The target is the cyanophage baseplate Pam3 plug gp18 domain-containing protein from Gammaproteobacteria, possibly a single domain of it.

Target sequence: MYKIKLKSMPYQEFHFTIRDCKLRVTLRYNSIGTQWFMDVYDVKKQKVIVQGAALVVGTPILWRSPTEYYFYLTDEEQLGLDPIFMDDLDSRCVLHVGLKSEVLDEAI

Starting nanobody, numbered sequentially along the chain: QVQLVESGGGLVQAEGSLRLSCLVSGDISLMINLGWYRQAPGKQREFVARIYFESQISYADSVRGRFTISKDNSKKTLYLQMGSLQPEDTAVYYCRLKWGRQYWGQGTQVTVSS

The two are predicted to dock like this:
């Protein structure tokens, strides 16, 4: 599982590779609704994976989609608080990306 | 290096209660898939309870309504509150973490006398 270093900026975009997928991730802050949103684009497949996924703590993003990967936002202060300020992604909240196979149960 | 250490087992009379704890230590950043399993003498290890992420909880039918799984991320501890214990709950209880591979604790004995 990888941690993605984020910044206190209302729009930020980064690329990374997981398994065979090259992903472009865009984060957007909505100051009116005090919410962060995420877009995910698969560069190699030239395919939009998701647009406007809300960043919330504790609920995996893309968990129910057919992707092999998911995103997971944590509150490093252990309060379970969603990111509602622009600077919440620069310290308190950490975005992770991982493979579903790493956390799914195996047959016993 | 990940270690799981269970505690809280013991001898209790039927209808009694116990609380098991599992301390997770080592090089792990997230506790996403944690669970309890048990193995009674002469039986295969069986599923008891699991918590996925912060809220996706499952129980075996035999313990639903009597046992409660929970975790405390700040203390890196998984809990199992066991109530209305019956002699058939007698087993070694194991904590389990799925993080790439499976990690198991050493187990803690729970004995329920009639």
């Amino acid at each position: 599982m990888y941690k993605i270093k984020l910044k206190s900026m209302p729009y930020q975009e980064f690329h990374f590779t997981i398994r065979d997928c090259k992903l472009r991730v865009t984060l957007r802050y909505n100051s009116i609704g005090t919410q962060w949103f995420m877009d995910v684009y698969d560069v190699k497949k030239q395919k939009v994976i998701v647009q406007g996924a809300a960043l919330v703590v504790g609920t995996p993003i893309l968990w129910r989609s057919p992707t092999e990967y998911y995103f997971y936002l944590t509150d490093e202060e252990q309060l379970g608080l969603d990111p509602i300020f622009m600077d919440d992604l620069d310290s308190r909240c950490v975005l992770h990306v991982g493979l579903k196979s790493e956390v799914l149960d195996e047959a016993i | 290096q990940v270690q799981l250490v269970e505690s809280g087992g013991g001898l209790v009379q039927a209808e009694g209660s116990l609380r098991l704890s599992c301390l997770v230590s080592g090089d792990i950043s997230l506790m996403i898939n944690l669970g309890w399993y048990r193995q009674a003498p002469g039986k295969q290890r069986e599923f008891v309870a699991r918590i996925y992420f912060e809220s996706q909880i499952s129980y075996a039918d035999s313990v639903r309504g009597r046992f409660t799984i929970s975790k405390d991320n700040s203390k890196k501890t998984l809990y199992l509150q066991m109530g209305s214990l019956q002699p058939e709950d007698t087993a070694v209880y194991y904590c389990r973490l799925k993080w790439g591979r499976q990690y198991w604790g050493q187990g803690t004995q729970v004995t329920v006398s009639s």

All structures and binding changes described here are computed predictions, not laboratory measurements.

## Mutant 1: L30F+R50W+Q102L

In the starting nanobody, which is the first reference, L30 rests against the target's M1, Y72 and H96. Binder R50 forms a salt bridge with target D105, while binder Q102 has no lasting contact.

The change is predicted to decrease the binder's affinity. The model cannot place the mutant reliably. Removing a charge pair while enlarging a packed side chain is a plausible cause.

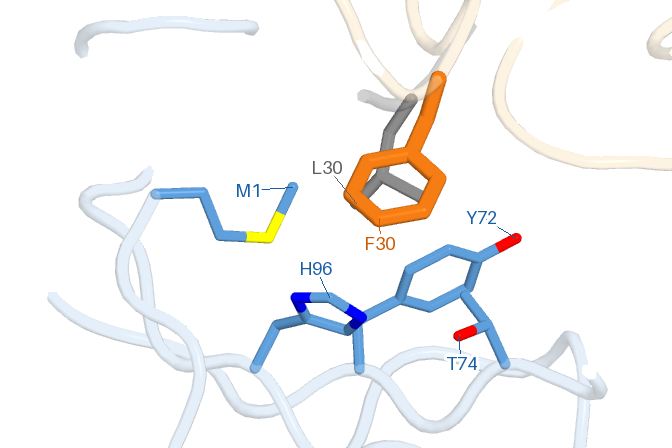
L30F near target M1, Y72 and H96, with the old side chain in gray, the new one in orange and target residues in blue. These views use one predicted model apiece and draw its polar contacts as dashes; the text goes by what most predictions agree on, which may be fewer bonds.

## Mutant 2: N33A+G100T

The binder's N33, in CDR1, hydrogen-bonds to the target's D105 and V103 backbone. G100, in CDR3, makes a backbone-to-backbone hydrogen bond with target E102.

This variant's predicted engagement with the target fades. A33 loses touch, T100 only grazes target M1, and the binder settles differently. The lost hydrogen bonds probably help hold it in register.

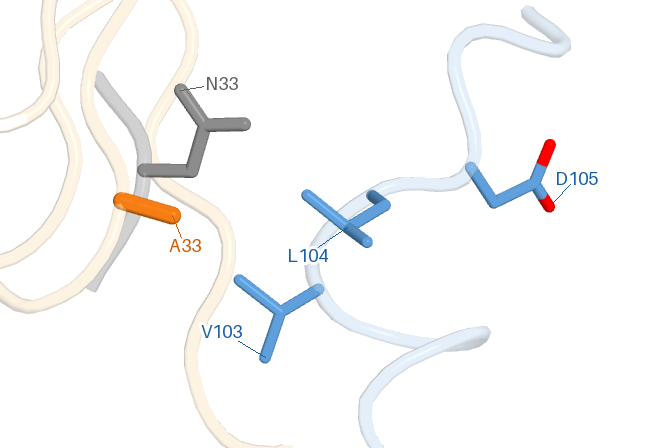
N33A beside target V103, L104 and D105.

## Mutant 3: I32P+G100Y

Binder I32 lies against target V103, and G100 bonds to the backbone of target E102.

In silico, I32P+G100Y should lower affinity. P32 still meets V103, but Y100 merely brushes M1 and E102, without the backbone bond. Binder K98 also loses its bond to target S101, suggesting a disturbed CDR3.

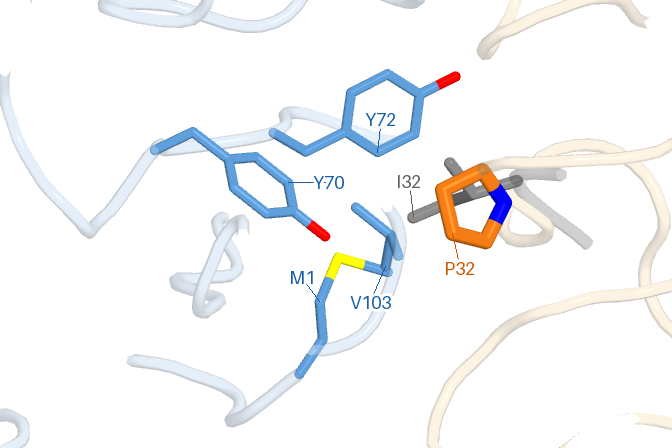
I32P with target M1, Y70, Y72 and V103.

## Mutant 4: L30H+Y52L+F53L

Binder L30 contacts target M1, Y72 and H96. In CDR2, Y52 touches target L104 and bonds to the D105 backbone, while F53 nestles among target P60, W63, Y70 and Y72.

According to the structural model, these replacements greatly decrease binding. No dependable complex emerges. A polar residue at 30 and a smaller one at 53 may both suit this largely aromatic surface poorly.

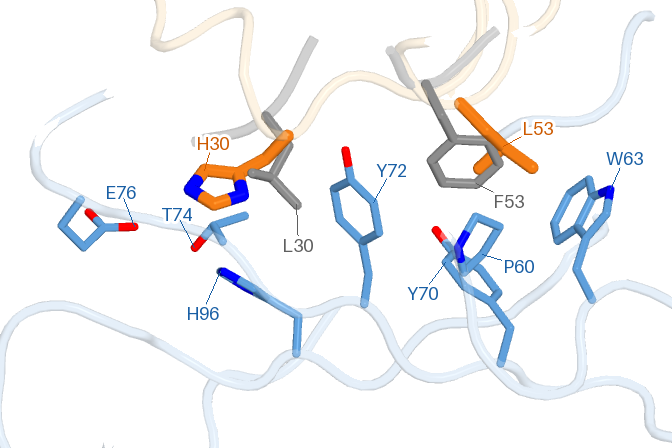
F53L and L30H, overlaid on the reference pose, near target W63, Y70, Y72 and H96.

## Mutant 5: R50V+K98R+G100S

Binder R50 pairs with target D105, and G100 bonds to target E102. Binder K98 bonds to the target's S101 and E102 backbones, lies along V103 and L104, and forms a salt bridge with E106.

The change is expected to decrease affinity. S100 keeps the backbone bond, but V50 disengages and R98 retains only V103. Losing salt bridges to this acidic stretch is the likely cost.

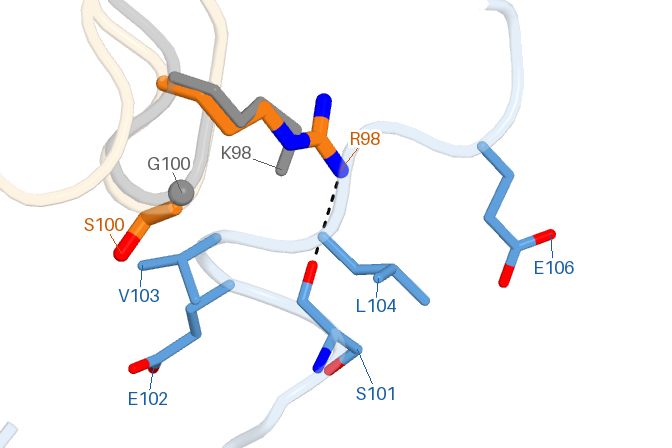
K98R and G100S along target S101 to L104 and E106.

## Mutant 6: I32D+R96H+G100R

Binder I32 covers target V103, binder R96 forms a salt bridge with target D105, and G100 bonds to target E102.

The variant's modelled engagement fades sharply. Its position on the target is unresolved. Aspartate brings charge to a nonpolar contact, and the mostly neutral histidine probably cannot replace arginine opposite D105.

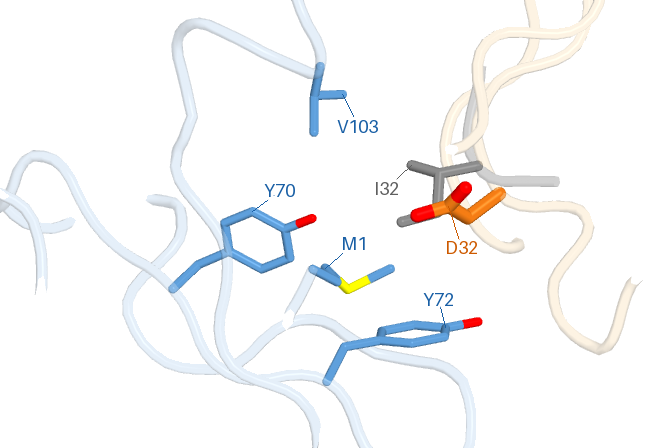
I32D facing target M1, Y70, Y72 and V103.

## Mutant 7: L30Y+K98R

Binder L30 sits against target M1, Y72 and H96, and K98 works along the target's stretch from S101 to E106.

In silico, L30Y+K98R should lower affinity. No reliable arrangement is found. Tyrosine may crowd the leucine's site, or arginine may fit less well than lysine despite sharing its charge.

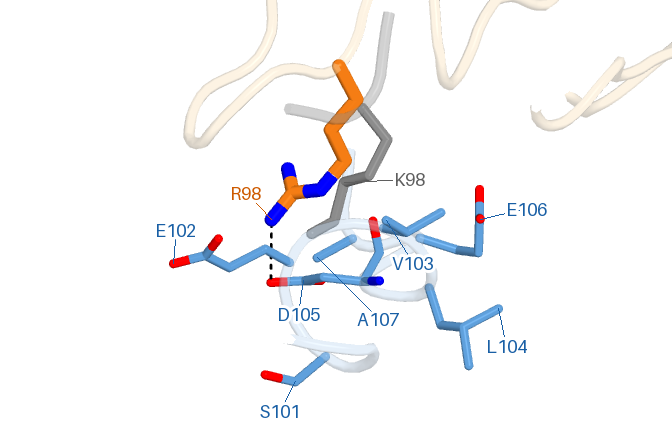
K98R beside target residues S101 to A107.

## Mutant 8: I32E+F53W+E54L

Binder I32 touches target V103, and F53 occupies the target's aromatic patch around W63, Y70 and Y72. Binder E54 contacts target G58 and hydrogen-bonds to Y72.

The model predicts a large decrease in binding. It offers no trustworthy complex. Charge at 32, extra bulk at 53 and the loss of a hydrogen-bonding group at 54 could each contribute.

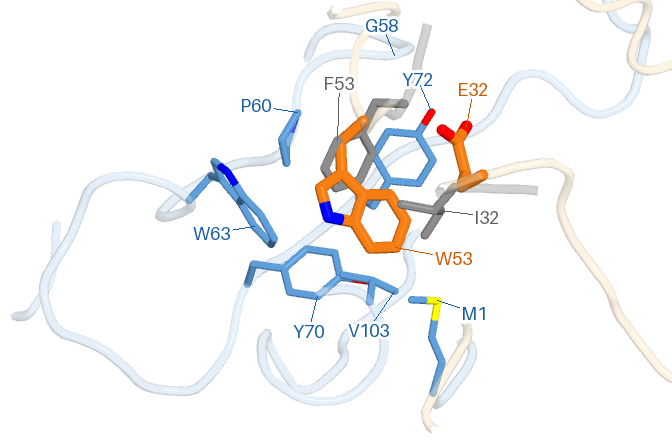
F53W and I32E, overlaid on the reference pose, near target W63, Y70, Y72 and V103.

## Mutant 9: F53A+Q56V

Binder F53 contacts target P60, W63, Y70 and Y72, whereas Q56 only skims W63.

The change is predicted to decrease affinity greatly. The docking becomes uncertain. Since Q56 offers so little contact, removal of the phenyl ring is the likelier cause.

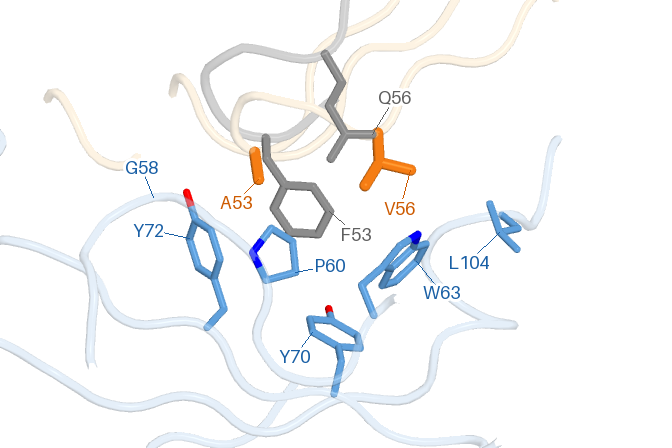
F53A and Q56V near target P60, W63, Y70 and Y72.

## Mutant 10: Y52N+E54H+Q102H

Binder Y52 meets target L104 and D105, and E54 meets target G58 and Y72. Binder Q102 makes no consistent contact.

Predicted engagement weakens steeply. The model settles on no credible placement. Altering both neighbors of F53 may unsettle CDR2, although their effects cannot be separated.

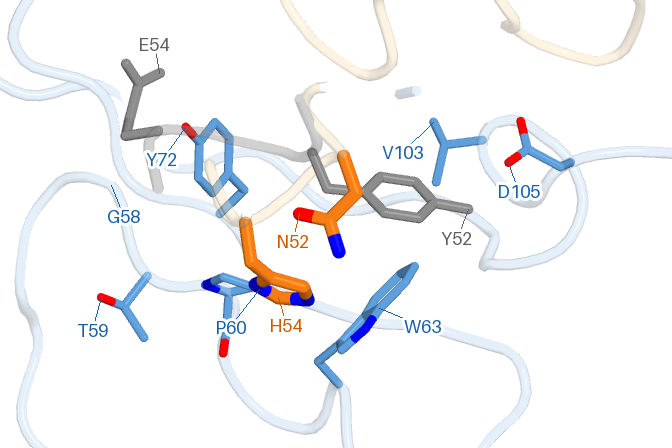
Y52N and E54H, overlaid on the reference pose, near target G58, W63, Y72 and D105.

## Mutant 11: I32M+N33D+Y52F

Binder I32 and N33 both engage target V103, and N33 and Y52 both hydrogen-bond to target D105.

In silico, these replacements should lower affinity substantially. The complex is too uncertain to read. Aspartate at 33 is a natural suspect, since it exchanges a hydrogen-bond donor for a negative charge beside D105.

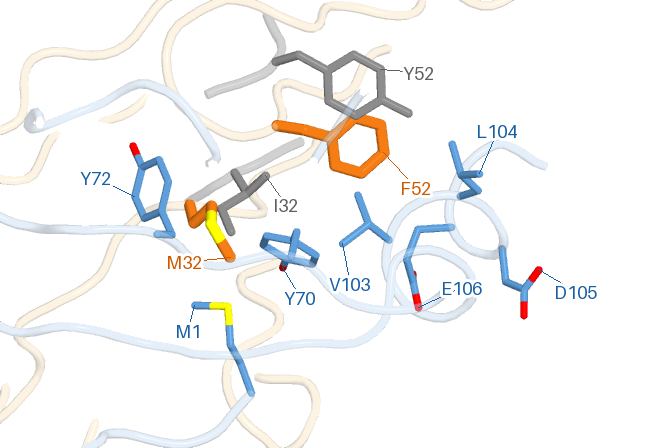
Y52F and I32M with target Y72 and V103 to E106.

## Mutant 12: Y52L+G100R

Binder Y52 touches target L104 and bonds to the D105 backbone. G100 holds target E102 through its backbone alone.

According to the structural model, Y52L+G100R increases binding, and it becomes the reference. L52 now rests against target W63. R100 preserves the backbone bond, lies along E102 and adds a salt bridge to it. Binder W99 also reaches E102, and K98 gains a bond to the target's L104 backbone.

A nonpolar side chain beside tryptophan and a cation beside glutamate both make chemical sense, but neither is tested alone. Each also appears in a poorly ranked design, mutants 4 and 6, where the accompanying replacements probably do the damage.

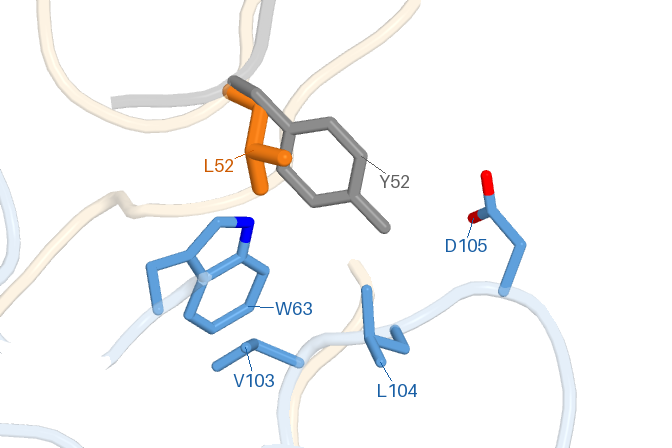
Y52L with target W63, V103, L104 and D105.

## Mutant 13: I32L+K98R+W99F

In the new reference, binder I32 touches target V103, and W99 touches target M1, E102 and V103. Binder K98 bonds to the target's S101 and L104 backbones and lies against V103 and L104.

The change is predicted to leave affinity about the same, so it is not carried forward. L32 extends to M1 and Y72 while keeping V103. R98 keeps the hydrogen bonds but not the packing, F99 retains only E102, and binder L52 leaves target W63. Gains and losses appear to cancel.

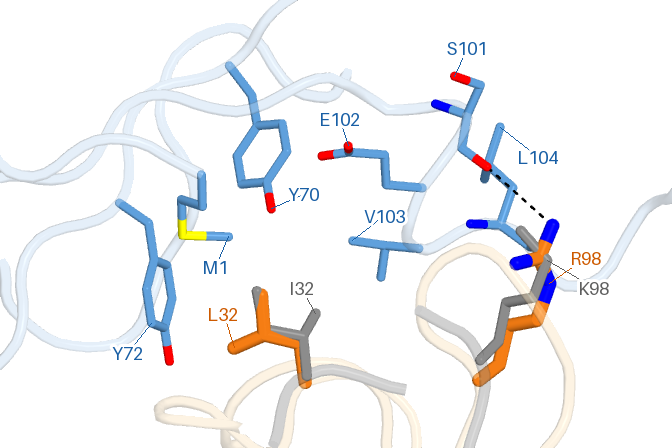
K98R and I32L with target M1, Y72 and S101 to L104.

## Mutant 14: L30V+R50K+L52T

Binder L30 contacts target M1, Y72 and H96, R50 pairs with target D105, and L52 leans on target W63.

The variant's computed engagement falls sharply. The binder repositions, with V30 on target T74, T52 on V103, and K50 reaching V103, L104 and E106 instead of D105. Binder N33 loses its hydrogen bonds. The shorter side chains apparently cannot sustain the original fit, even with the charge at 50 conserved.

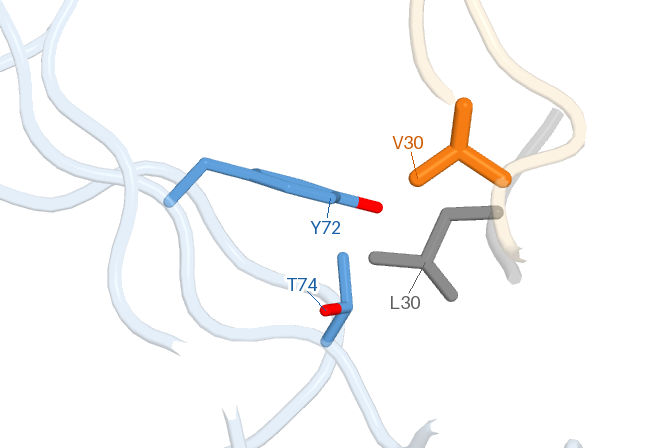
L30V near target Y72 and T74, with the old binder overlaid on the new pose.

## Mutant 15: F53E+W99I

Binder F53 sits among target P60, W63, Y70 and Y72, and W99 spans target M1, E102 and V103.

In silico, F53E+W99I should lower affinity severely. No convincing complex forms in the model. Burying a carboxylate among nonpolar rings is probably costly, and the smaller residue at 99 may add to the loss.

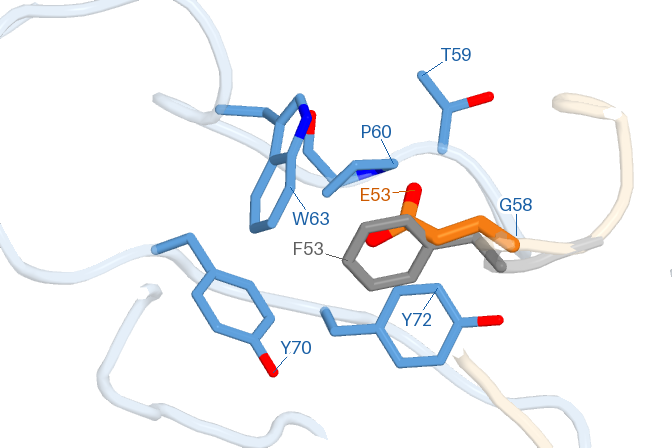
F53E, overlaid on the reference pose, among target P60, W63, Y70 and Y72.

## Mutant 16: K98H+W99V

Binder K98 bonds to the backbones of target S101 and L104, while W99 covers target M1, E102 and V103.

The model predicts decreased binding. Both new side chains make only glancing contact, and binder N33 and R50 lose their hold on target D105. Histidine probably lacks the reach and charge that lysine and arginine bring to position 98.

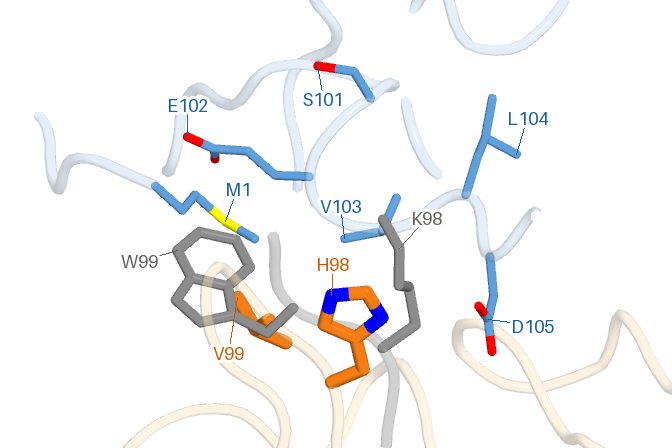
K98H and W99V near target M1 and S101 to D105.

## Mutant 17: I32T+N33G

Binder I32 rests on target V103, and N33 bonds to that residue's backbone and to target D105.

The change is expected to cause a large drop in affinity. The model cannot locate the binder with confidence. Threonine offers less nonpolar surface and glycine has no side chain for hydrogen bonding, so CDR1 probably loses much of its grip.

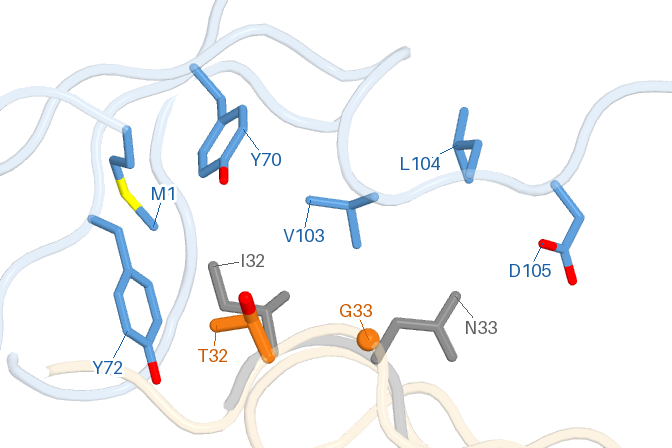
I32T and N33G near target Y72, V103 and D105.

## Mutant 18: I32L+Q56M+W99F

Binder I32 touches target V103, Q56 just brushes target P60 and W63, and W99 contacts target M1, E102 and V103.

This variant's predicted engagement intensifies, and it becomes the reference. L32 spans M1, Y72 and V103, M56 settles against P60 and W63, and F99 keeps E102. Binder K98 gains a bond to the E102 backbone but leaves V103.

Broader nonpolar coverage is a likely reason. Mutant 13 shares I32L+W99F without a predicted gain, which points to adding M56, keeping K98, or both.

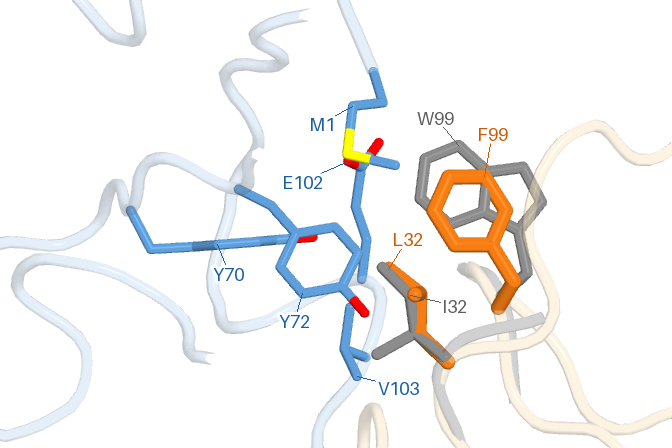
I32L and W99F with target M1, Y72, E102 and V103.

## What the predictions favor

The best design is mutant 18, which carries I32L+Y52L+Q56M+W99F+G100R relative to the start. It is predicted to bind far better than the starting nanobody, with moderate confidence in the modelled interface.

Final sequence: QVQLVESGGGLVQAEGSLRLSCLVSGDISLMLNLGWYRQAPGKQREFVARILFESMISYADSVRGRFTISKDNSKKTLYLQMGSLQPEDTAVYYCRLKFRRQYWGQGTQVTVSS

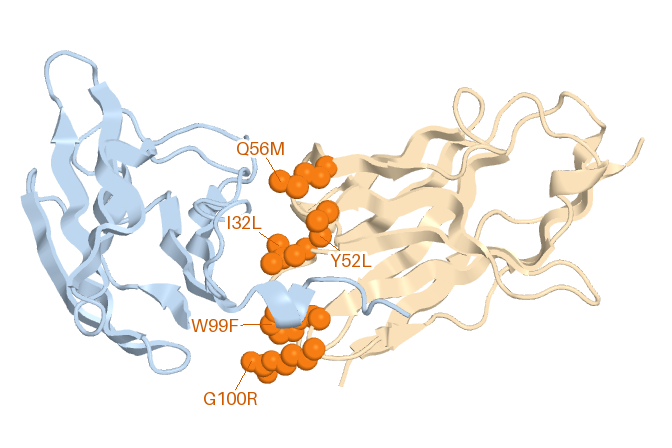
The final complex, with the target in pale blue, the binder in pale orange and side chains that differ from the start as orange spheres.

The predictions favor a binder that serves two kinds of surface, although every replacement is tested in company and individual roles remain inferences. The target's nonpolar face takes phenylalanine at binder position 53, among P60, W63, Y70 and Y72, with leucine at 52 and methionine at 56 beside W63. Leucines at 30 and 32 cover target M1 and Y72, and binder E54 hydrogen-bonds to Y72.

The target's acidic stretch from S101 to D105 favors cations and hydrogen-bond donors. Binder R50 and R96 pair with D105, and R100 pairs with E102, which F99 also touches. Asparagine at 33 and lysine at 98 bond to the target's exposed backbone.

The predictions argue against replacing binder F53, L30, N33 or R50, since every mutant that does so ranks lower. They also discourage polar or acidic residues at 32, histidine at 96 or 98, and negative charge facing target D105.